User: The target is a nucleotidyl transferase of the AbiEii/AbiGii toxin family, from Actinomycetes.

Target sequence: MQAAEKLHAYSRTYEGGRVSSRAKDLVDLALIAHLFTLDADQLRRAIEDEFAARATHKKPQHLPPSPEQWREPFGQLAAAVGLDRDLDVGRGAAAAMFDPILKHQIQAGTWSPETQQWTNITTS

Starting nanobody binder: EVQLVESGGGLVQAGESLRLSCAASGSTSEIEFGGWYRQPPGKQREGVAAIIIEDSILYAESVKGRFAISKANAKNTVYLQMNSLRPEDTAVYYCKVLVQRLNYWGQGTQVTVSS

A model of the two together, with the target as the first chain:
Amino acid sequence: MQAAEKLHAYSRTYEGGRVSSRAKDLVDLALIAHLFTLDADQLRRAIEDEFAARATHKKPQHLPPSPEQWREPFGQLAAAVGLDRDLDVGRGAAAAMFDPILKHQIQAGTWSPETQQWTNITTS
Amino acid sequence: EVQLVESGGGLVQAGESLRLSCAASGSTSEIEFGGWYRQPPGKQREGVAAIIIEDSILYAESVKGRFAISKANAKNTVYLQMNSLRPEDTAVYYCKVLVQRLNYWGQGTQVTVSS
Repeated sequence: MQAAEKLHAYSRTYEGGRVSSRAKDLVDLALIAHLFTLDADQLRRAIEDEFAARATHKKPQHLPPSPEQWREPFGQLAAAVGLDRDLDVGRGAAAAMFDPILKHQIQAGTWSPETQQWTNITTS
Repeated sequence: EVQLVESGGGLVQAGESLRLSCAASGSTSEIEFGGWYRQPPGKQREGVAAIIIEDSILYAESVKGRFAISKANAKNTVYLQMNSLRPEDTAVYYCKVLVQRLNYWGQGTQVTVSS
């Protein structure tokens, strides 16, 4: 599942990546949040499977913060794909989608890209 | 003014293929974002596939491995190749493009997949 793969890439802590490449990982997560309907159970299982299969780092308990140095490259990349240029808005969109899953706040539900909310939820 | 012309829809049997086209007329600028959305009967519109400048590509999980999005910059056209079609793929398909930082929507094309 692309959402799980890109979360795994975004949450890496190793030093080898370029700042522009790292900011693009967040743009991709924000795009997923704006494009696709997702199932909460399917997303949770896909995240668990991805981090088990690629155990380079631990599954995070919340979307990791975006370093301030990403602000300029994120703004350029986001604008190029029609997203809000504000780093905090982009991270906020990705976090609204992932955090309820990562924090085990919901068991079931459907992500709505139109409303930017989990709908028809069953809480944990 | 940019106008989108969608084509390639129709009625097909399960397992067959269709190719949707979305031509952006009235602009010489590169398509920055191209996307396909669909609205199944009685359901909300959902994203299907997106292609971004530098050929970054995203798919909905339900179509991954069966559908392929592409673009032809010389024609300002976005394509959706739909293989191994299923009755669940029945929907009105909409194209969306971003050109010169403006979003444009097609009027939709019907795809019907019978079993």

Every structure and outcome discussed here is computed by a model rather than measured.

Numbering each chain sequentially, say whether the binder replacement Asn103Ser is predicted to hurt or help binding.

Model: It is predicted to help greatly, and this variant becomes the working design. Neither asparagine nor serine makes a lasting target contact at this CDR3 position, so the contacts do not explain the gain.

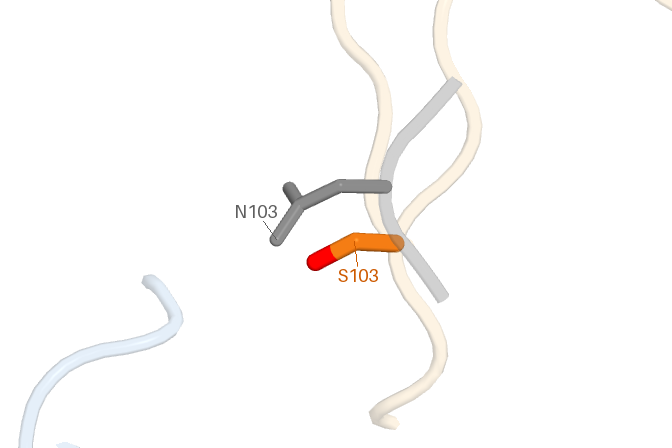
Asn103Ser, with the old side chain gray and the new one orange; target residues, blue in close-ups, are too distant to appear. In every panel, a dashed line is a polar contact in that particular model; the description keeps to bonds found in a majority of the models.

User: What happens to binding when the binder carries Arg101Asp?

Model: Predicted binding deteriorates sharply, so Arg101 stays. This CDR3 arginine rests against target Ala79 and Ala80, despite the like charge of target Arg85 nearby. The shorter aspartate only grazes Ala79 and forms no salt bridge here, so the lost packing probably goes uncompensated.

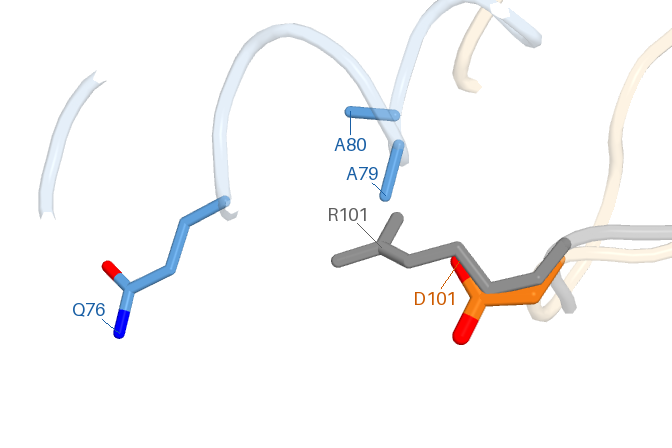
Arg101Asp beside target Gln76, Ala79 and Ala80.

User: Does the variant with Ser56Phe and Leu58Ser enhance binding?

Model: No, it greatly reduces predicted binding and is dropped. In CDR2, Ser56 hydrogen-bonds to target Lys24, while Leu58 lies against target Lys6, Leu31 and Phe36. The variant cannot be placed reliably on the target. Losing leucine's hydrophobic contact is a plausible cause, but either replacement could be responsible.

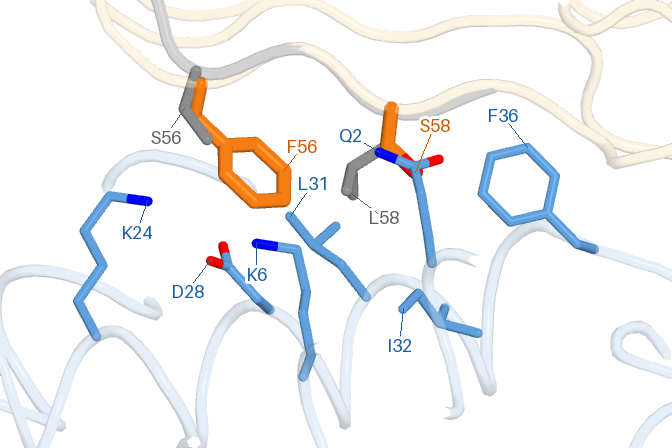
Leu58Ser and Ser56Phe laid onto the earlier design's pose, near target Lys6, Lys24, Leu31 and Phe36.

User: Say whether Phe33Leu with Ile57Leu hurts or helps.

Model: The pair is predicted to hurt badly and is not kept. In CDR1, Phe33 packs against target Val81, whereas leucine only brushes Val81 and Leu31. Binder position 57 keeps its backbone hydrogen bond to target Gln2, but framework Gln44 loses contact with target Glu114. Neither replacement can be blamed alone.

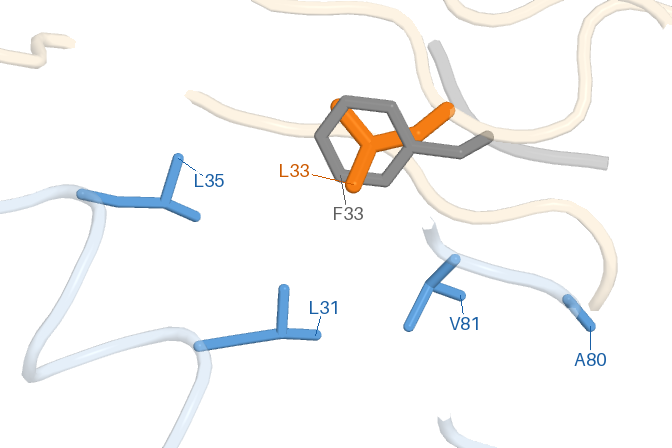
Phe33Leu among target Leu31, Leu35, Ala80 and Val81.

User: What happens to binding with Tyr59Gly?

Model: Binding is expected to improve, making this the working design. Both residues hydrogen-bond to target Gln2 through the CDR2 backbone, which suggests why the ring is dispensable. That unchanged contact does not explain why glycine does better.

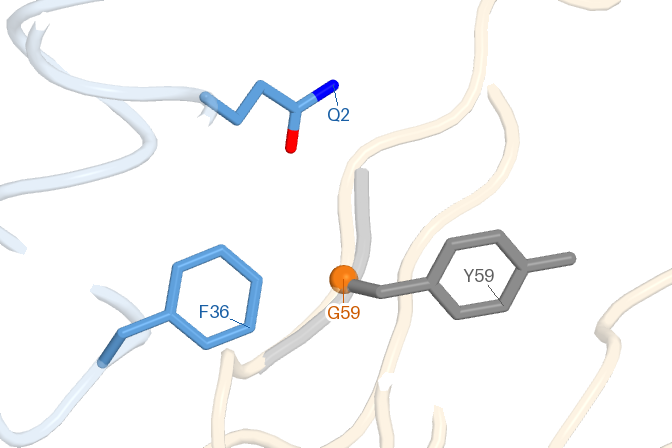
Tyr59Gly near target Gln2 and Phe36.

User: Does combining Leu58Phe and Leu98Val enhance binding?

Model: Yes, it enhances predicted binding, and both are carried forward. Leu58 touches target Lys6, Leu31, Ile32 and Phe36; phenylalanine keeps these and adds Gln2, Asp28 and Leu35. In CDR3, Val98 retains leucine's contact with target Val81 and adds Ala80.

Elsewhere, binder Phe33 and Ala50 now meet target Leu31 and Leu35 respectively, and binder Arg45 gains a backbone hydrogen bond to target Glu114, although binder Ser56 loses its bond to target Lys24. Fuller hydrophobic packing probably accounts for the gain, which belongs to the pair.

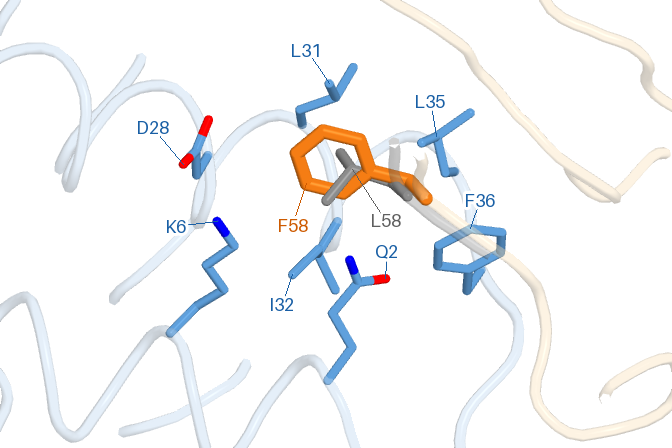
Leu58Phe among target Gln2, Lys6, Asp28, Leu31, Ile32, Leu35 and Phe36.

User: Say whether Arg101Ile hurts or helps.

Model: Neither, by prediction, so the working design stands. Arg101 now hydrogen-bonds to target Gln76 and lies along Ala79 and Ala80. Isoleucine keeps only the Ala79 contact, suggesting that the others are expendable here.

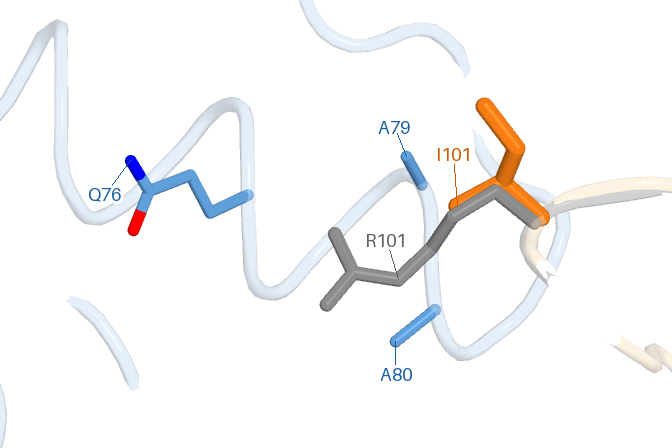
Arg101Ile beside target Gln76, Ala79 and Ala80.

User: What happens when the binder carries Lys96Phe and Arg101Val?

Model: Modelled binding deteriorates severely, and both are discarded. Beforehand, Lys96 in CDR3 just skims target Val81 and Gly82, while Arg101 engages target Gln76, Ala79 and Ala80. The variant has no dependable bound structure. Since the similar isoleucine is tolerated at 101, the bulky ring at 96 is the likelier culprit, though this is unproven.

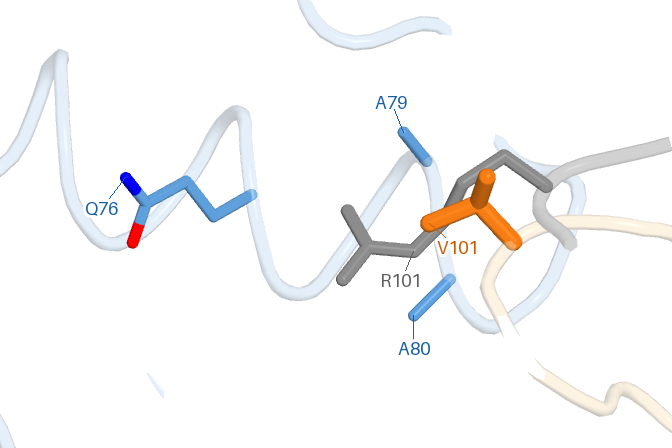
Arg101Val near target Gln76, Ala79 and Ala80.

User: Does the Arg101Tyr variant enhance binding?

Model: No, predicted binding is essentially unaltered, and arginine remains. Tyrosine covers target Ala79 and Ala80 as arginine does, but without the hydrogen bond to Gln76. Binder Glu32 also loses its contact with target Ala80, apparently at little net cost.

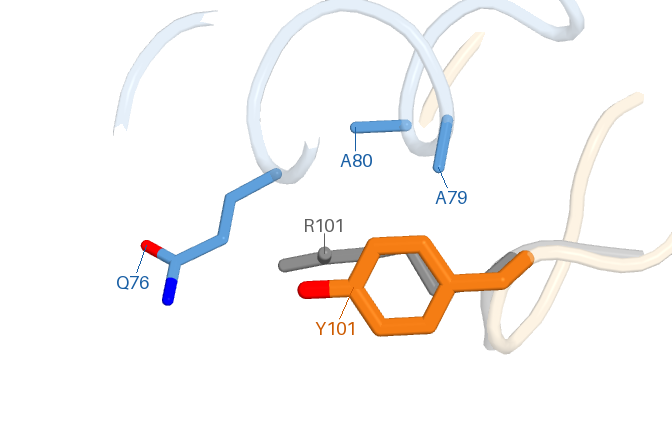
Arg101Tyr beside target Gln76, Ala79 and Ala80.

User: Say whether Phe33His with Gly59Asp hurts or helps.

Model: It hurts predicted binding greatly, so neither is kept. Phe33 touches target Leu31 and Val81, while the more polar histidine keeps only Val81. Asp59 preserves the backbone bond to target Gln2. Binder Glu32, Glu46 and Phe58 also lose their respective contacts with target Ala80, Thr37 and Leu35, suggesting a wider loosening that either replacement could cause.

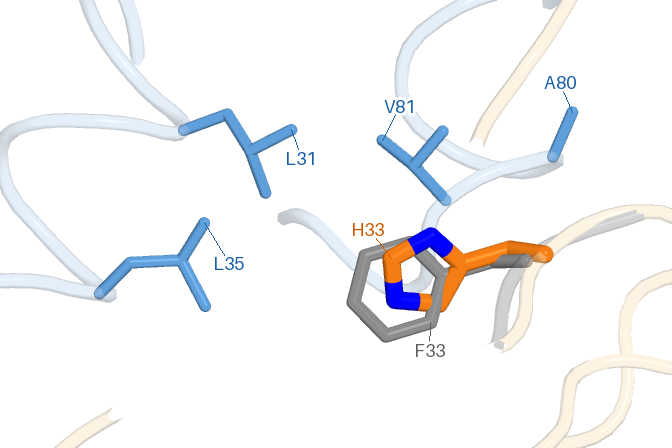
Phe33His among target Leu31, Leu35, Ala80 and Val81.

User: What happens to binding with Ser56Glu and Arg101Asp together?

Model: Binding is predicted to improve, and this becomes the working design. Ser56 hardly reaches target Lys24, but the longer, negative glutamate forms salt bridges with both Lys6 and Lys24, despite target Asp28 nearby. Asp101 gives up arginine's contacts with target Gln76 and Ala80, keeps Ala79 and forms a salt bridge with Arg85.

Charge complementarity probably explains the gain. Arg101Asp alone fares badly in the earlier design, where that bridge is absent, so its effect seems to depend on context.

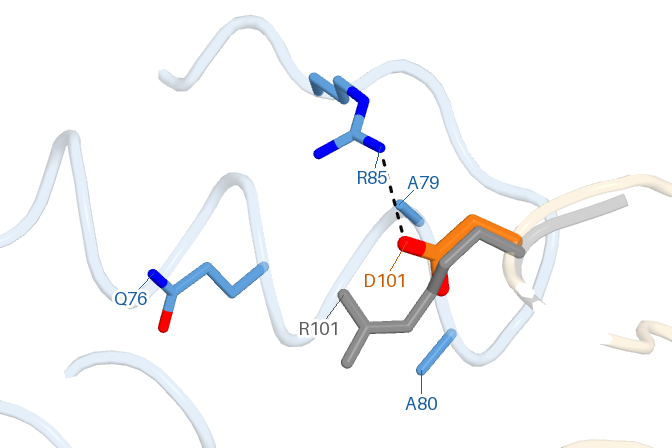
Arg101Asp with target Gln76, Ala79, Ala80 and Arg85.

User: Does the variant with Glu56Asn and Lys96Ser enhance binding?

Model: No, it reduces computed binding and is set aside. Neutral Asn56 loses the salt bridges and only brushes target Lys6, Lys24 and Asp28. Ser96 loses lysine's faint contact with target Val81 and Gly82. The missing bridges seem the likelier cause, although the replacements are not separated.

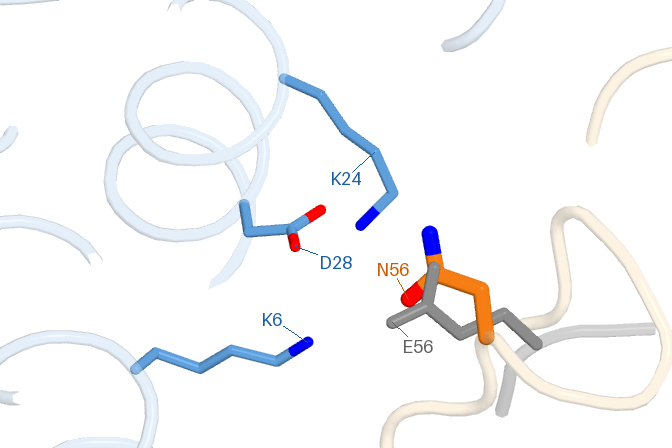
Glu56Asn near target Lys6, Lys24 and Asp28.

User: Say whether Asp101Glu hurts or helps.

Model: It is predicted to do neither, so Asp101 stays. Both acids sit against target Ala79 and pair with Arg85, so the extra length appears to add nothing.

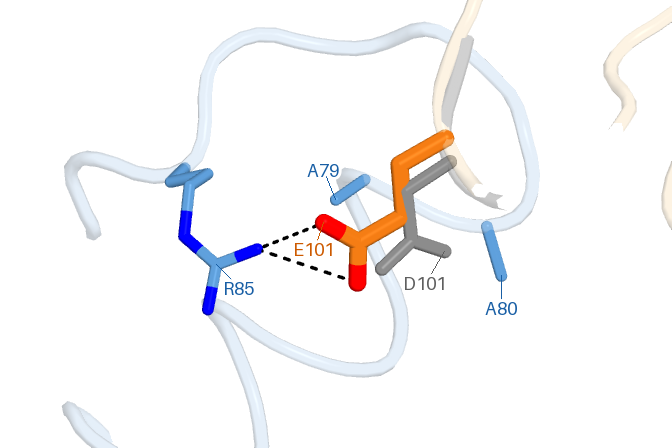
Asp101Glu beside target Ala79, Ala80 and Arg85.

User: What happens when the binder carries Ile52Leu?

Model: Binding is expected to stay level, and Ile52 is retained. These equally sized hydrophobic residues both touch target Val81 from CDR2, so their different branching seems to matter little.

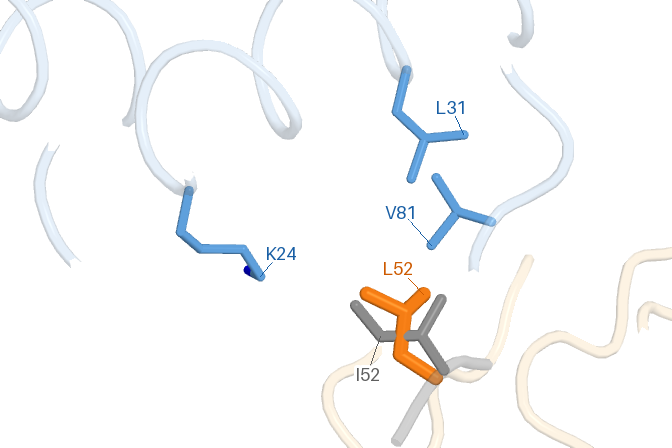
Ile52Leu near target Lys24, Leu31 and Val81.

User: Does pairing Phe58Arg with Asp101His enhance binding?

Model: No, predicted binding falls steeply, and the pair is rejected. Phe58 spans target Gln2, Lys6, Asp28, Leu31, Ile32 and Phe36; arginine engages only Gln2, through packing and a backbone hydrogen bond. His101 touches target Ala79 and Ala80 but lacks the Arg85 salt bridge.

CDR2 finds new contacts, including a salt bridge from binder Asp55 to target Lys24, while binder Arg45, Glu46 and Ala50 lose their hold on target Glu114, Thr37 and Leu35. A charged side chain probably suits the largely hydrophobic patch at 58 poorly, though both replacements may contribute.

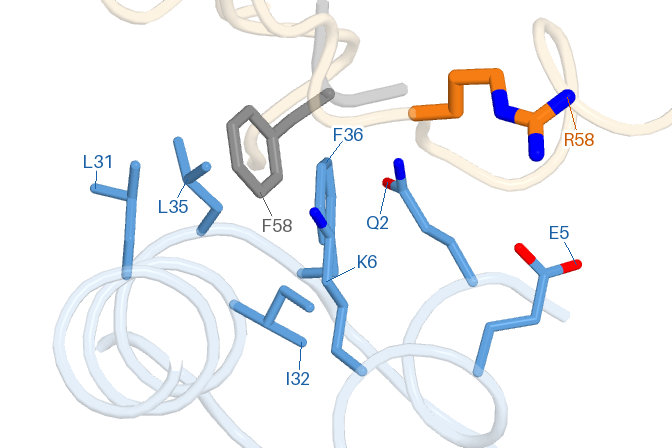
Phe58Arg with target residues including Gln2, Lys6, Leu31, Ile32 and Phe36.

User: Say whether Phe58Tyr hurts or helps.

Model: Neither, according to the prediction, so Phe58 stays. Tyrosine keeps much of the ring's packing, trading target Lys6 and Ile32 for Leu35, and adds hydrogen bonds to target Lys24 and Asp28. Binder Ile52 loses contact with target Val81. The gains and losses may cancel.

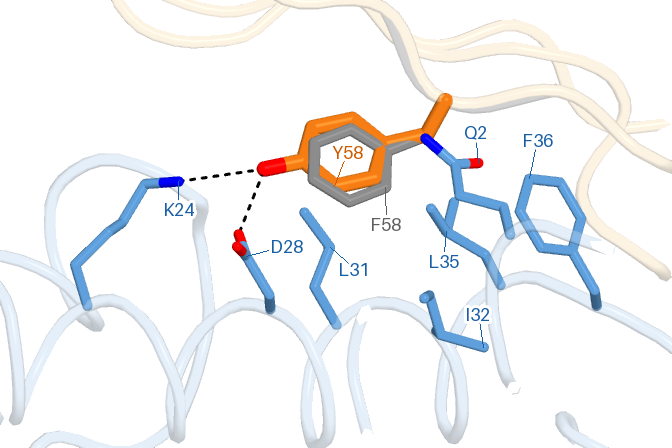
Phe58Tyr with target residues including Lys24, Asp28, Leu31, Leu35 and Phe36.

User: What happens to binding with Phe58Ala and Ser103Thr?

Model: Computed binding deteriorates greatly, leaving the working design unchanged. Of the ring's contacts, Ala58 keeps only target Phe36, although binder Ile52 picks up target Leu31. Serine and threonine at 103 both just graze target Gly82, so losing the ring is the more probable cause.

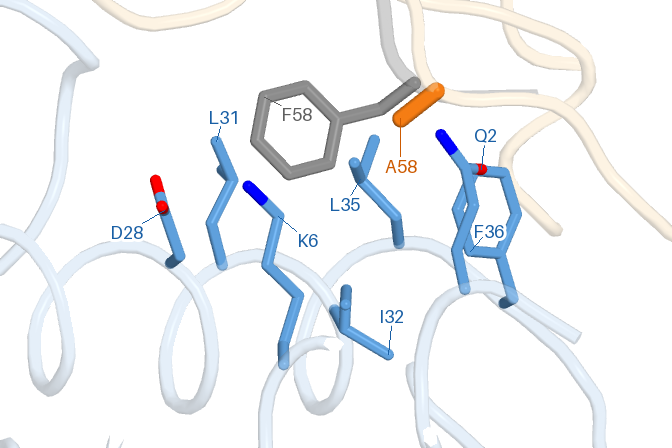
Phe58Ala with target residues including Lys6, Leu31, Ile32 and Phe36.

User: Does the variant with Glu32Met and Phe33Ser enhance binding?

Model: No, modelled binding is about the same, and neither is adopted. In CDR1, Met32 rests on target Ala80 as glutamate does. Ser33 exchanges packing against target Leu31 and Val81 for a hydrogen bond to the Ala80 backbone. Binder Ile52 now reaches target Leu31, and binder Lys96 hydrogen-bonds to the backbone of target Gly82, which may help offset the missing ring.

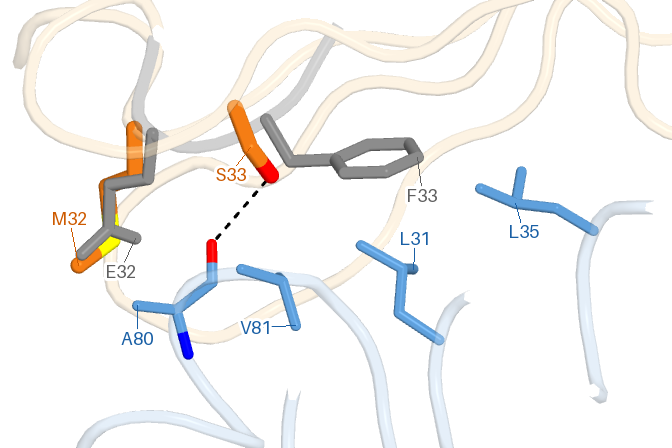
Phe33Ser and Glu32Met near target Leu31, Leu35, Ala80 and Val81.

User: Which design is best overall?

Model: The working design with Ser56Glu, Leu58Phe, Tyr59Gly, Leu98Val, Arg101Asp and Asn103Ser. It is predicted to bind far better than the start, with a confidently modelled interface.

Its sequence: EVQLVESGGGLVQAGESLRLSCAASGSTSEIEFGGWYRQPPGKQREGVAAIIIEDEIFGAESVKGRFAISKANAKNTVYLQMNSLRPEDTAVYYCKVVVQDLSYWGQGTQVTVSS

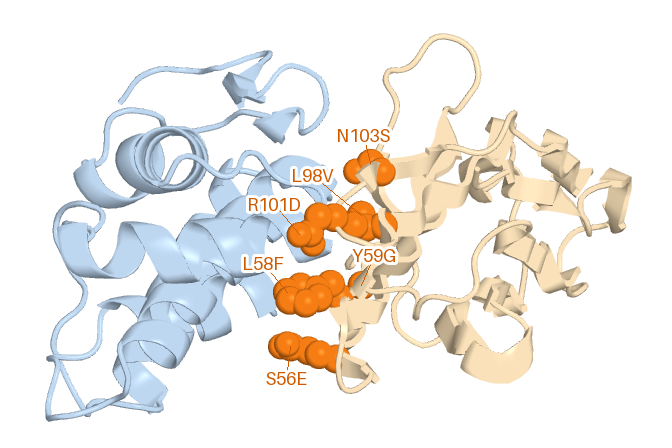
The final complex, with the target pale blue, the binder pale orange and side chains that differ from the start as orange spheres.

User: What does this target want from a binder?

Model: The predictions favor an aromatic residue, phenylalanine or tyrosine, at binder position 58, covering the patch around target Leu31 and Phe36. They also favor two acids together: glutamate at 56 facing target Lys6 and Lys24, and aspartate or glutamate at 101 facing target Arg85. Position 101 accepts varied chemistry, but every tolerated residue packs against target Ala79.

Aliphatic residues at binder 52 and 98 cover target Val81, while binder Gly59 and Ser103 are favored for reasons the contacts leave open. The CDR2 backbone holds target Gln2, and the framework adds contacts with target Leu35, Phe36, Thr37 and Glu114.

The predictions argue against small or positively charged residues at 58, giving up the acid at 56, and replacing Lys96, although all of that evidence comes from paired replacements. Binder Phe33 also merits care: variants with leucine or histidine there fare badly, while the serine variant, which gains other contacts, stays level.